Client: My target is the regulatory protein RecX from Halorhodospira halophila: MSEAGAASEAVRDAALRLLARREHTRRELAQKLARRGHDPGYVHPVLEALAEEGLLDEGRFAEVFVRSRVERGQGPVRIAQELRQRGVADGVIDEVLEDAEVDWLAQARAVRERRFGAGVPADRREALRQAQFLQRRGFTADQVRAAAAAADEDDERGPYG

My starting nanobody is: QVQLVESGGGVVQPGRSLRLSCAASGFTLSTFPTGWYRQAPGKQRELVASIFIFRGKTNYADSVKGRFTISRDNSKNTMYLQMNSLKPEDTAVYYCATLKMEGDDFSLYWGQGTQVTVSS

In silico complex, binder last:
């Protein structure tokens, strides 16, 4: 076996051992392999092959992440930001969030009601306070305005929507 | 306690069919991505088929497309692999696995495996 072939096989074996224990993003796995002394010239082609084989799948990683964060009451902006910080590509993030088929406005309303109760905000100051909470949870500006305003379905007024 | 138990393996002639089952306990199977993997003697583990959380999307290895079908019966908390037109190269130990988030880590949980032997 050539030196290049042996190095590539060593990278693949190490990657498979790591993947057998937990899921990784490409960034995380490349970093772990680099810390173990593997040459990036062998690492990147191996990771590409593993991704083509489905043994490394950022979509699988992202689905579990999205489900967990929706259960914790997070909105799509924060979820996307955290996935990006973990190294998930924007195209994968967009696809997974769309595939989750979450009604984000309903989620924002449910999260608001759990924290503040089911009634509409009593006044503008309270509506702003609730809107700020929803923004910190990572809902879009439109979702925040619609959820915190809680106006009649036919007749939305005011600066909140 | 997360547990996965495979069954349905055996010895069959080429061209025949088998159905593998993966019974899950300790978690709801449909809430995590799950899949079938296989490892033949002296070879590395490979993904055979997977089913995702959202939309029930599925993936298959190129070597099994059109012959194998992954499915899930949520009422029984069980995943299946229908294997048709079996070939000697499908001979392996088949494992089911699920990906579960524990804190900020995504751990893989594996069954014990079931042997499939396709003898020529």
């Amino acid at each position: 076996m050539s030196e290049a072939g042996a190095a590539s096989e060593a990278v693949r074996d190490a990657a498979l051992r790591l993947l057998a224990r937990r899921e990784h993003t490409r960034r995380e796995l490349a970093q772990k392999l680099a810390r173990r002394g593997h040459d990036p010239g062998y690492v990147h082609p191996v990771l590409e092959a593993l991704a083509e084989e489905g043994l490394l799948d950022e979509g699988r990683f992202a689905e579990v992440f999205v489900r967990s964060r929706v259960e914790r009451g997070q909105g799509p902006v924060r979820i996307a930001q955290e996935l990006r910080q973990r190294g998930v590509a924007d195209g994968v993030i967009d696809e997974v969030l769309e595939d989750a088929e979450v009604d984000w406005l309903a989620q924002a309303r449910a999260v608001r009601e759990r924290r503040f109760g089911a009634g509409v905000p009593a006044d503008r100051r309270e509506a702003l306070r609730q809107a700020q909470f929803l923004q910190r949870r990572g809902f879009t500006a439109d979702q925040v305005r619609a959820a915190a305003a809680a106006a009649d379905e036919d007749d939305e007024r005011g600066p909140y929507g | 306690q997360v547990q996965l138990v495979e069954s349905g393996g055996g010895v069959v002639q080429p061209g025949r069919s088998l159905r593998l089952s993966c019974a899950a306990s300790g978690f709801t199977l449909s809430t995590f991505p799950t899949g079938w993997y296989r490892q033949a003697p002296g070879k590395q583990r490979e993904l055979v088929a997977s089913i995702f959380i959202f939309r029930g999307k599925t993936n298959y290895a190129d070597s099994v497309k059109g012959r194998f079908t992954i499915s899930r019966d949520n009422s029984k908390n069980t995943m299946y692999l229908q294997m048709n037109s079996l070939k000697p190269e499908d001979t392996a130990v088949y494992y089911c696995a699920t990906l579960k988030m524990e804190g900020d880590d995504f751990s893989l949980y594996w069954g014990q495996g079931t042997q499939v032997t396709v003898s020529s």

How does it sit?

Consultant: Every structure and binding effect here is computed rather than measured. Numbering runs sequentially along each chain.

The binder's CDR2 lies against an acidic patch. The backbones of I53 and F54 hydrogen-bond to target E63, while R55 and K57 form salt bridges among target E95, D99 and E101. In CDR3, F106 and L108 make backbone-to-backbone hydrogen bonds with target E23 and R21. CDR1 touches target R67, and the framework covers target L16, A20 and L55.

Client: Does binding get worse or better with P33->A and F52->M?

Consultant: Slightly worse, most likely, so the start stays. In CDR1, A33 still touches target R60 but no longer reaches V64. In CDR2, M52 trades target D57 for G59, keeping R60 and E63. Lost packing may be the cost, but neither edit is isolated.

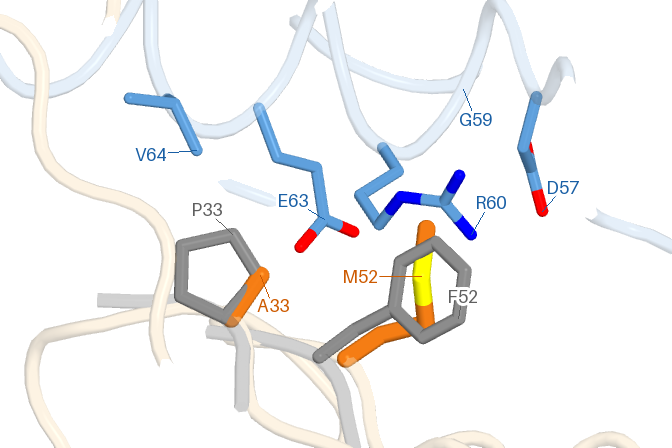
P33->A and F52->M, old side chains gray and new ones orange, with target D57, G59, R60, E63 and V64 in blue. Throughout, dashed lines are the polar contacts of just the one model drawn; the text goes by what most predictions agree on, which may be fewer bonds.

Client: Is T31->D with L108->D an upgrade?

Consultant: No, a large predicted downgrade. D31 in CDR1 gains a salt bridge to target R67, but D108 loses the backbone bond to target R21 and the packing against R22. A carboxylate is costly to strip of water, which may make it a poor fit beside target A20.

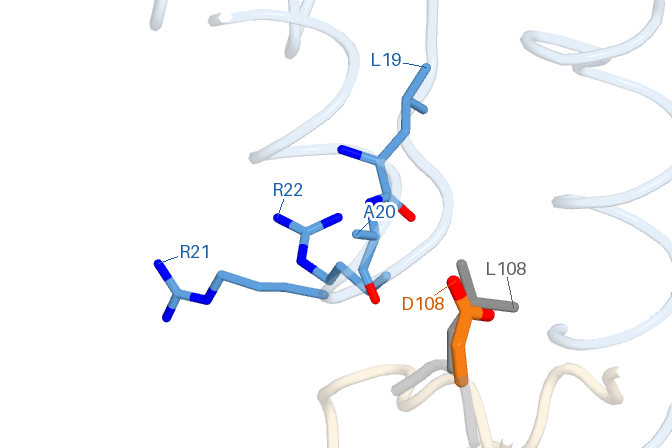
L108->D beside target L19, A20, R21 and R22.

Client: What's the binding verdict on I53->D with L108->W?

Consultant: Unfavorable: far weaker predicted binding. The binder cannot be placed reliably, so its new contacts are unknown. Aspartate might be repelled by target E63, where isoleucine rested, or tryptophan might crowd leucine's spot by target A20 and R22.

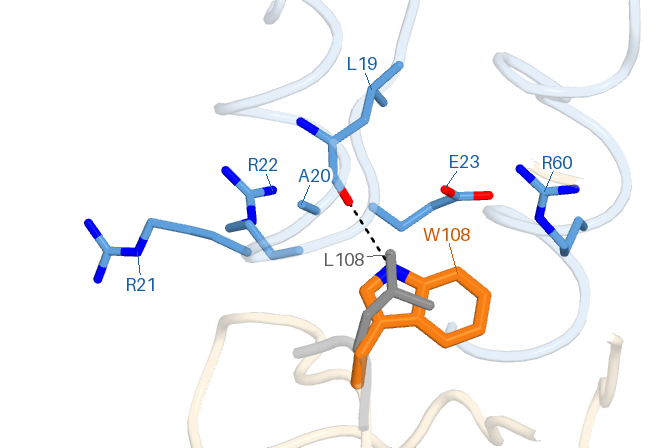
L108->W with target A20, R21, R22, E23 and R60.

Client: Does binding survive L108->K intact?

Consultant: Yes, and it is predicted to improve slightly. Lysine gives up target R22 but keeps the A20 contact and the R21 backbone bond. Its amine adds a salt bridge to target E23 and a hydrogen bond to the L19 backbone, apparently outweighing the like charge of nearby target R60. This becomes the best design so far, and further edits build on it.

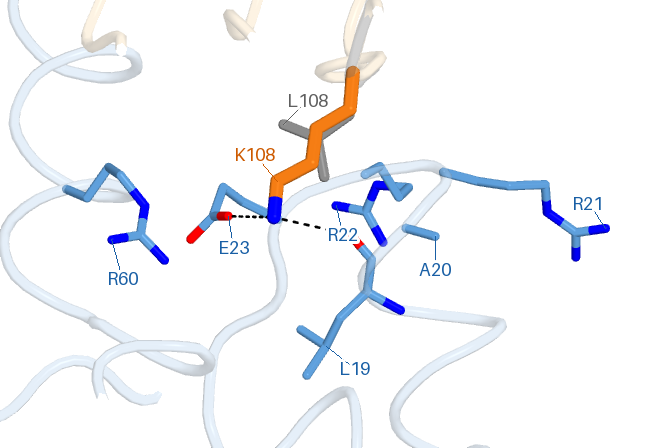
L108->K among target L19, A20, R21, E23 and R60.

Client: Is binding worse or better with T31->W and I53->Y?

Consultant: Worse, most likely. Both rings lie against target R67, but position 31 loses its backbone bond to that residue, and position 53 stops packing against target E63 and V64. Binder K108 and W110 also lose packing with target A20, suggesting that the added bulk shifts the binder.

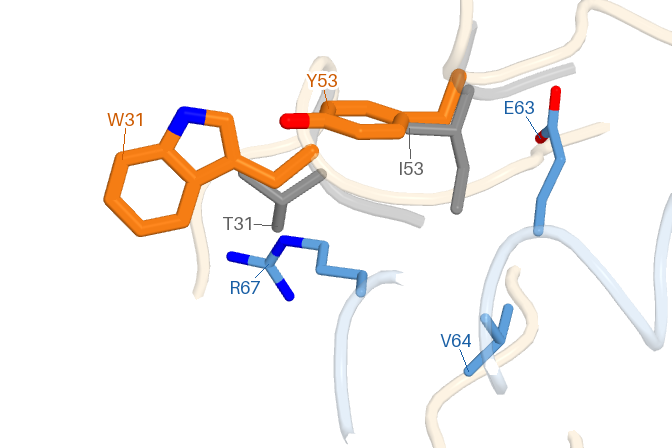
T31->W and I53->Y near target E63, V64 and R67.

Client: Is F54->N with L99->Y an upgrade?

Consultant: No, more of a predicted sidegrade. N54 gives up the ring's contacts with target V66, V96 and A100 but adds a hydrogen bond to E63. In CDR3, Y99 keeps target E23 and V64 and bonds to the backbones of R60 and F61. The polar gains may offset the lost packing.

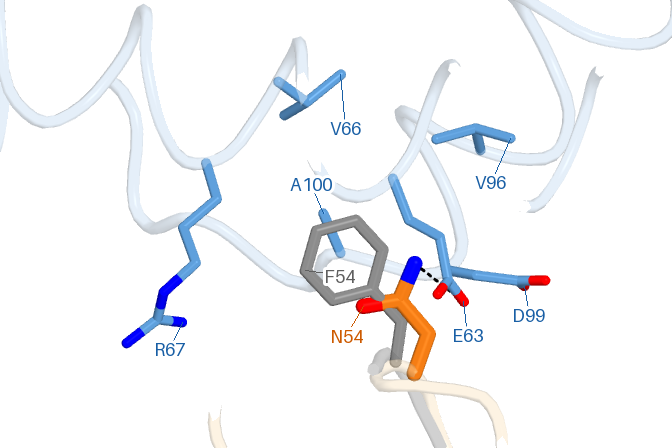
F54->N with target E63, V66, V96, D99 and A100.

Client: What's the verdict on F54->L with L99->Y?

Consultant: Unfavorable: much weaker binding is expected. L54 loses target V66 and V96, and Y99 now bonds to target E23. Only position 54 differs from the previous design, so asparagine beats leucine here, perhaps because leucine offers neither the ring's reach nor a side-chain hydrogen bond.

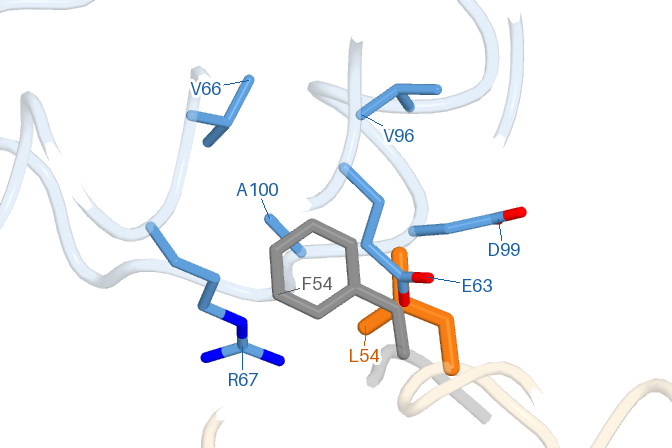
F54->L with target E63, V66, V96, D99 and A100.

Client: Does binding survive F52->W and R55->Y intact?

Consultant: No, it is predicted to weaken sharply. W52 gains a hydrogen bond to target D57 but leaves R60. Y55 hydrogen-bonds to target D99, where arginine made salt bridges to both D99 and E101. Removing a positive charge from this acidic patch is a plausible cause, though the larger ring at 52 may contribute.

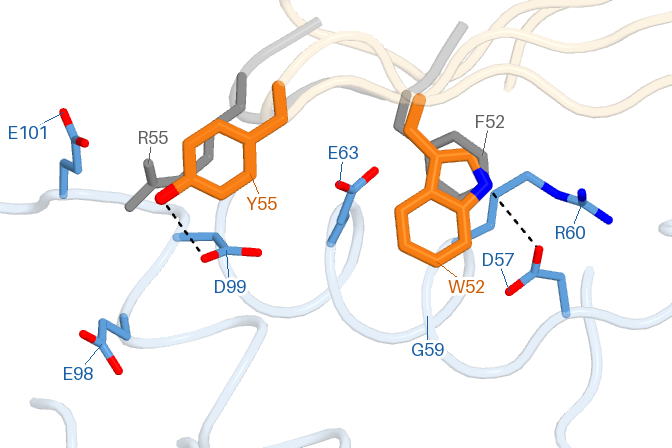
F52->W and R55->Y with target D57, R60, D99 and E101.

Client: Do F32->Y and I53->V make binding worse or better?

Consultant: Most likely neither. In CDR1, Y32 loses target R67 and finds no lasting partner. V53 sheds target V64 and R67 but keeps its packing and backbone bond with E63, which may be the more important contact.

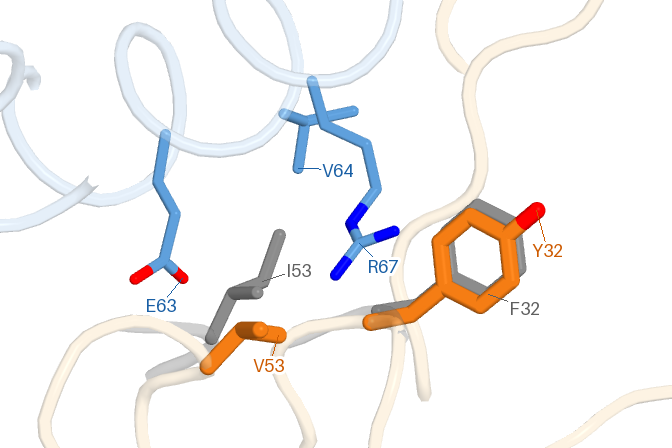
F32->Y and I53->V near target E63, V64 and R67.

Client: Is K108->Q an upgrade?

Consultant: No, a sidegrade in the prediction. Glutamine loses the salt bridge to target E23 and the bond to L19, but avoids the like charge of R60 and rests against R21. The backbone bond to target R21 persists, so the positive charge looks dispensable.

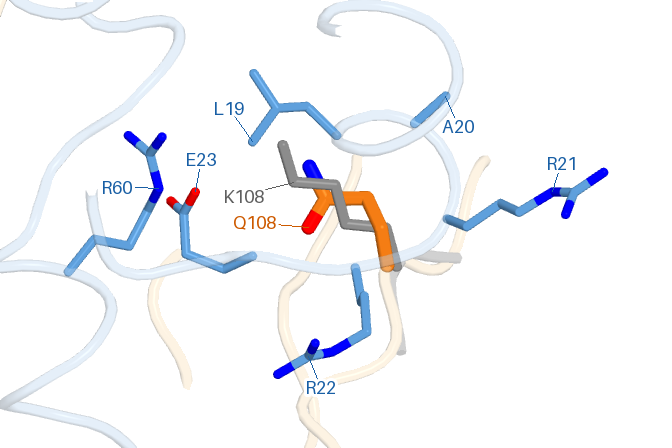
K108->Q among target L19, A20, R21, E23 and R60.

Client: What's the binding verdict on M101->L?

Consultant: Indifferent: no real change is predicted. Either side chain at this CDR3 position lies against target S68. Neighbouring loop residues lose polar contacts with target R72 and R22, while binder F106 gains a backbone bond to target E23.

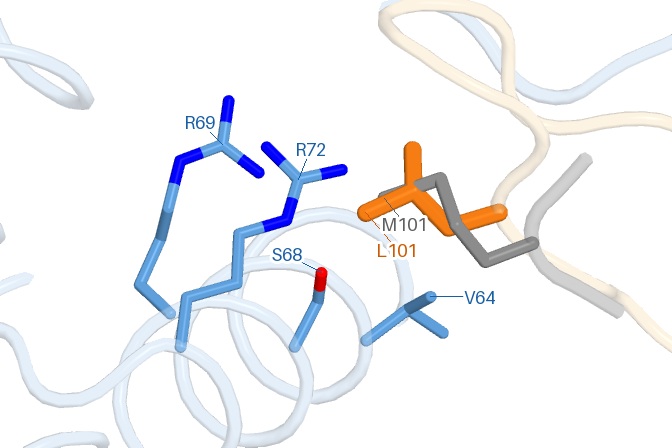
M101->L near target V64, S68, R69 and R72.

Client: Does binding survive F52->T and F54->R intact?

Consultant: No, modelled binding weakens greatly. T52 only grazes target E63, where phenylalanine covered D57, R60 and E63. R54 gains a salt bridge to target E101 but loses most of the ring's packing, including V66 and V96. The added charge apparently cannot replace both aromatic surfaces.

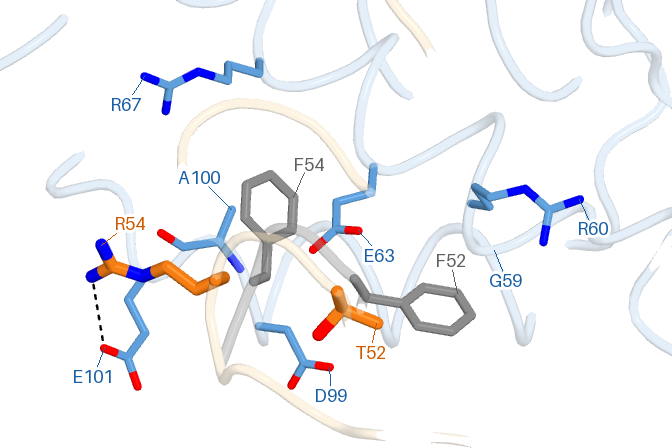
F52->T and F54->R with target R60, E63, A100 and E101.

Client: Does binding get worse or better with F54->N and S107->W?

Consultant: Most likely neither. N54 again loses target V66 and V96 and finds a hydrogen bond, this time to R67. In CDR3, W107 lies against target R21 and R22, which serine only brushed, and may make up part of the loss. The best design so far still carries only L108->K.

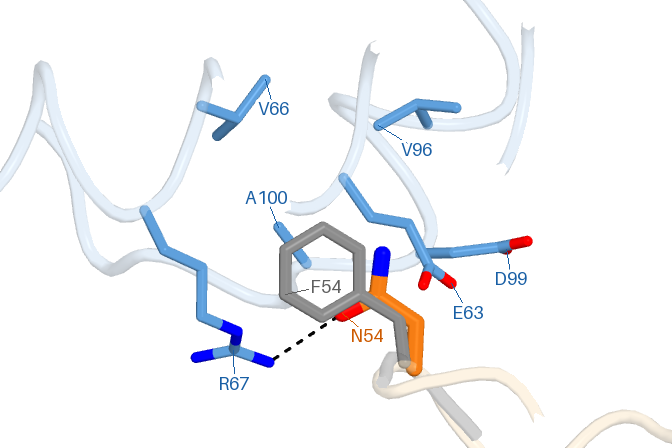
F54->N with target E63, V66, R67, V96 and D99.

Client: Is L99->V with S107->I an upgrade?

Consultant: Yes, a predicted upgrade, and both edits carry forward. V99 keeps target E23 but loses V64, and I107 scarcely reaches target R21. Binder F106 gains its backbone bond to target E23, but that also happens in designs that do not improve, so the contacts leave this gain unexplained.

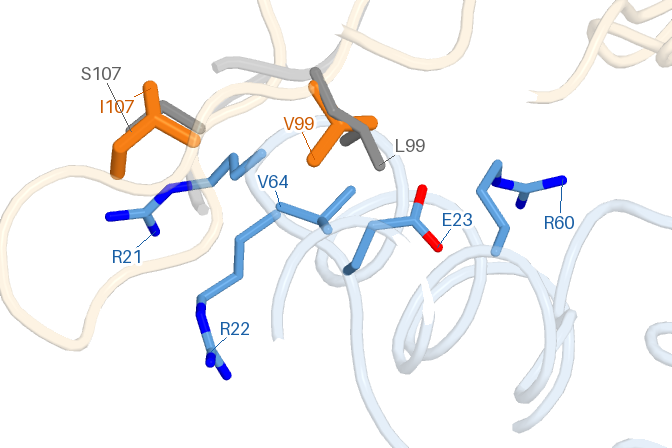
L99->V and S107->I near target R21, R22, E23 and V64.

Client: What's the verdict on F52->M with F106->A?

Consultant: Favorable: stronger predicted binding, making this the best design so far. M52 again trades target D57 for G59. A106 loses target V64 and F65 but retains F61 and the backbone bond to E23, while binder M101 now reaches target V64. A smaller residue may let CDR3 settle differently, though neither edit can take the credit alone.

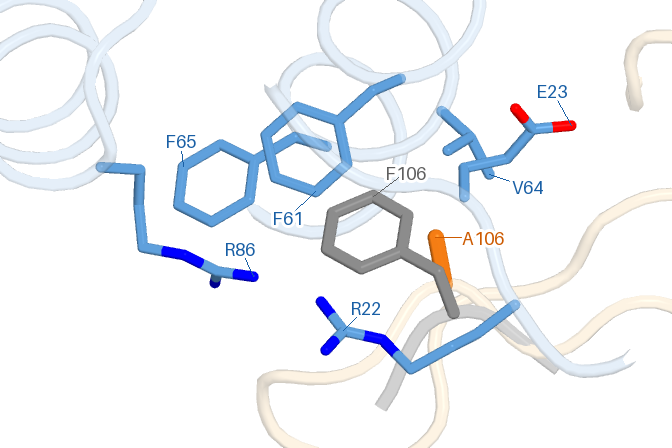
F106->A with target E23, F61, V64 and F65.

Client: Does binding survive A106->N and K108->V intact?

Consultant: Yes, intact, with no real change expected. N106 adds contact with target V64 and a hydrogen bond to the F61 backbone. V108 exchanges the salt bridge to target E23 for packing against R21 and R22. Both positions keep their backbone bonds, which may explain the tolerance. Neither edit is kept.

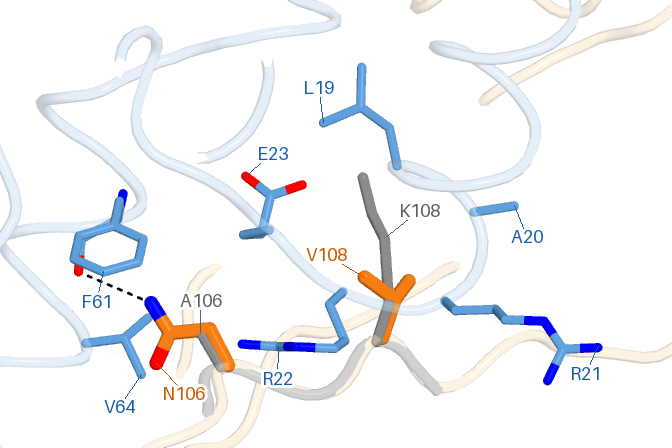
A106->N and K108->V with target R21, R22, E23, F61 and V64.

Client: Is binding worse or better with I107->E?

Consultant: Most likely neither. Like isoleucine, glutamate only skims target R21 and R22, and it forms no salt bridge despite the opposite charges. I107 stays.

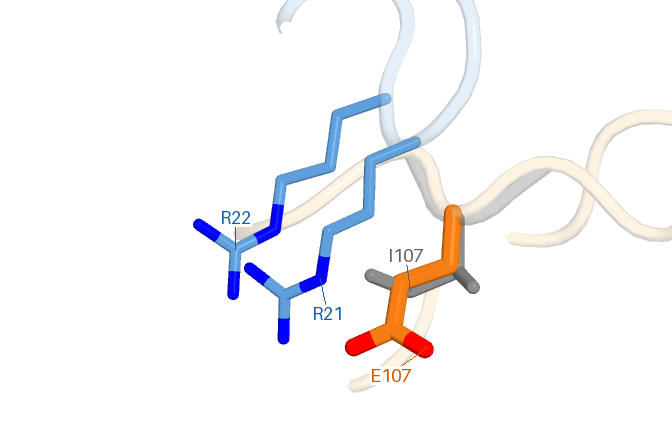
I107->E beside target R21 and R22.

Client: Which design is best overall?

Consultant: The one carrying F52->M, L99->V, F106->A, S107->I and L108->K. It ranks far above the start in predicted binding, with a confidently modelled interface. Its sequence is: QVQLVESGGGVVQPGRSLRLSCAASGFTLSTFPTGWYRQAPGKQRELVASIMIFRGKTNYADSVKGRFTISRDNSKNTMYLQMNSLKPEDTAVYYCATVKMEGDDAIKYWGQGTQVTVSS

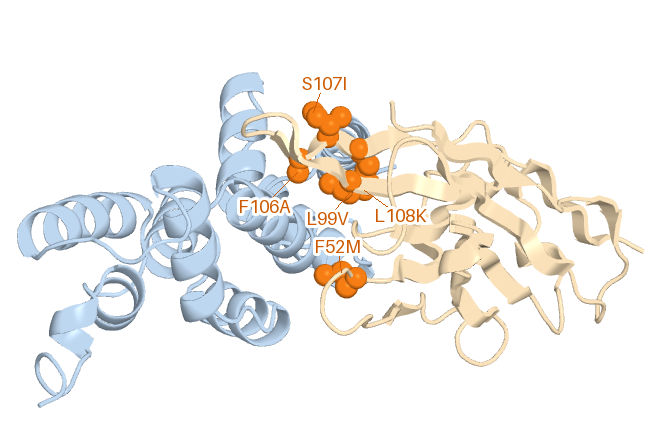
The whole final complex, target pale blue and binder pale orange, with side chains that differ from the start as orange spheres.

Client: What does this target want from a binder?

Consultant: The predictions favor two sets of backbone hydrogen bonds: from binder 53 and 54 to target E63, and from binder 106 and 108 to target E23 and R21. Framework contacts around target A20 and L55 accompany them.

In CDR2, they favor keeping R55 and K57 facing the acidic patch, with methionine or phenylalanine at 52 and isoleucine or valine at 53. Position 54 suits phenylalanine, which reaches target V66 and V96, although hydrogen-bonding asparagine holds level alongside a CDR3 edit.

In CDR3, they favor V99 paired with I107, and a smaller residue at 106, alanine or asparagine, alongside M52. Lysine slightly beats leucine at 108, and designs with glutamine or valine there do about as well as those with lysine.

They disfavor designs with aspartate or tryptophan at 108, aspartate or tyrosine at 53, leucine or arginine at 54, threonine or tryptophan at 52, or tyrosine at 55. Each of those comes with a second edit, so the warning is firmest for the combinations.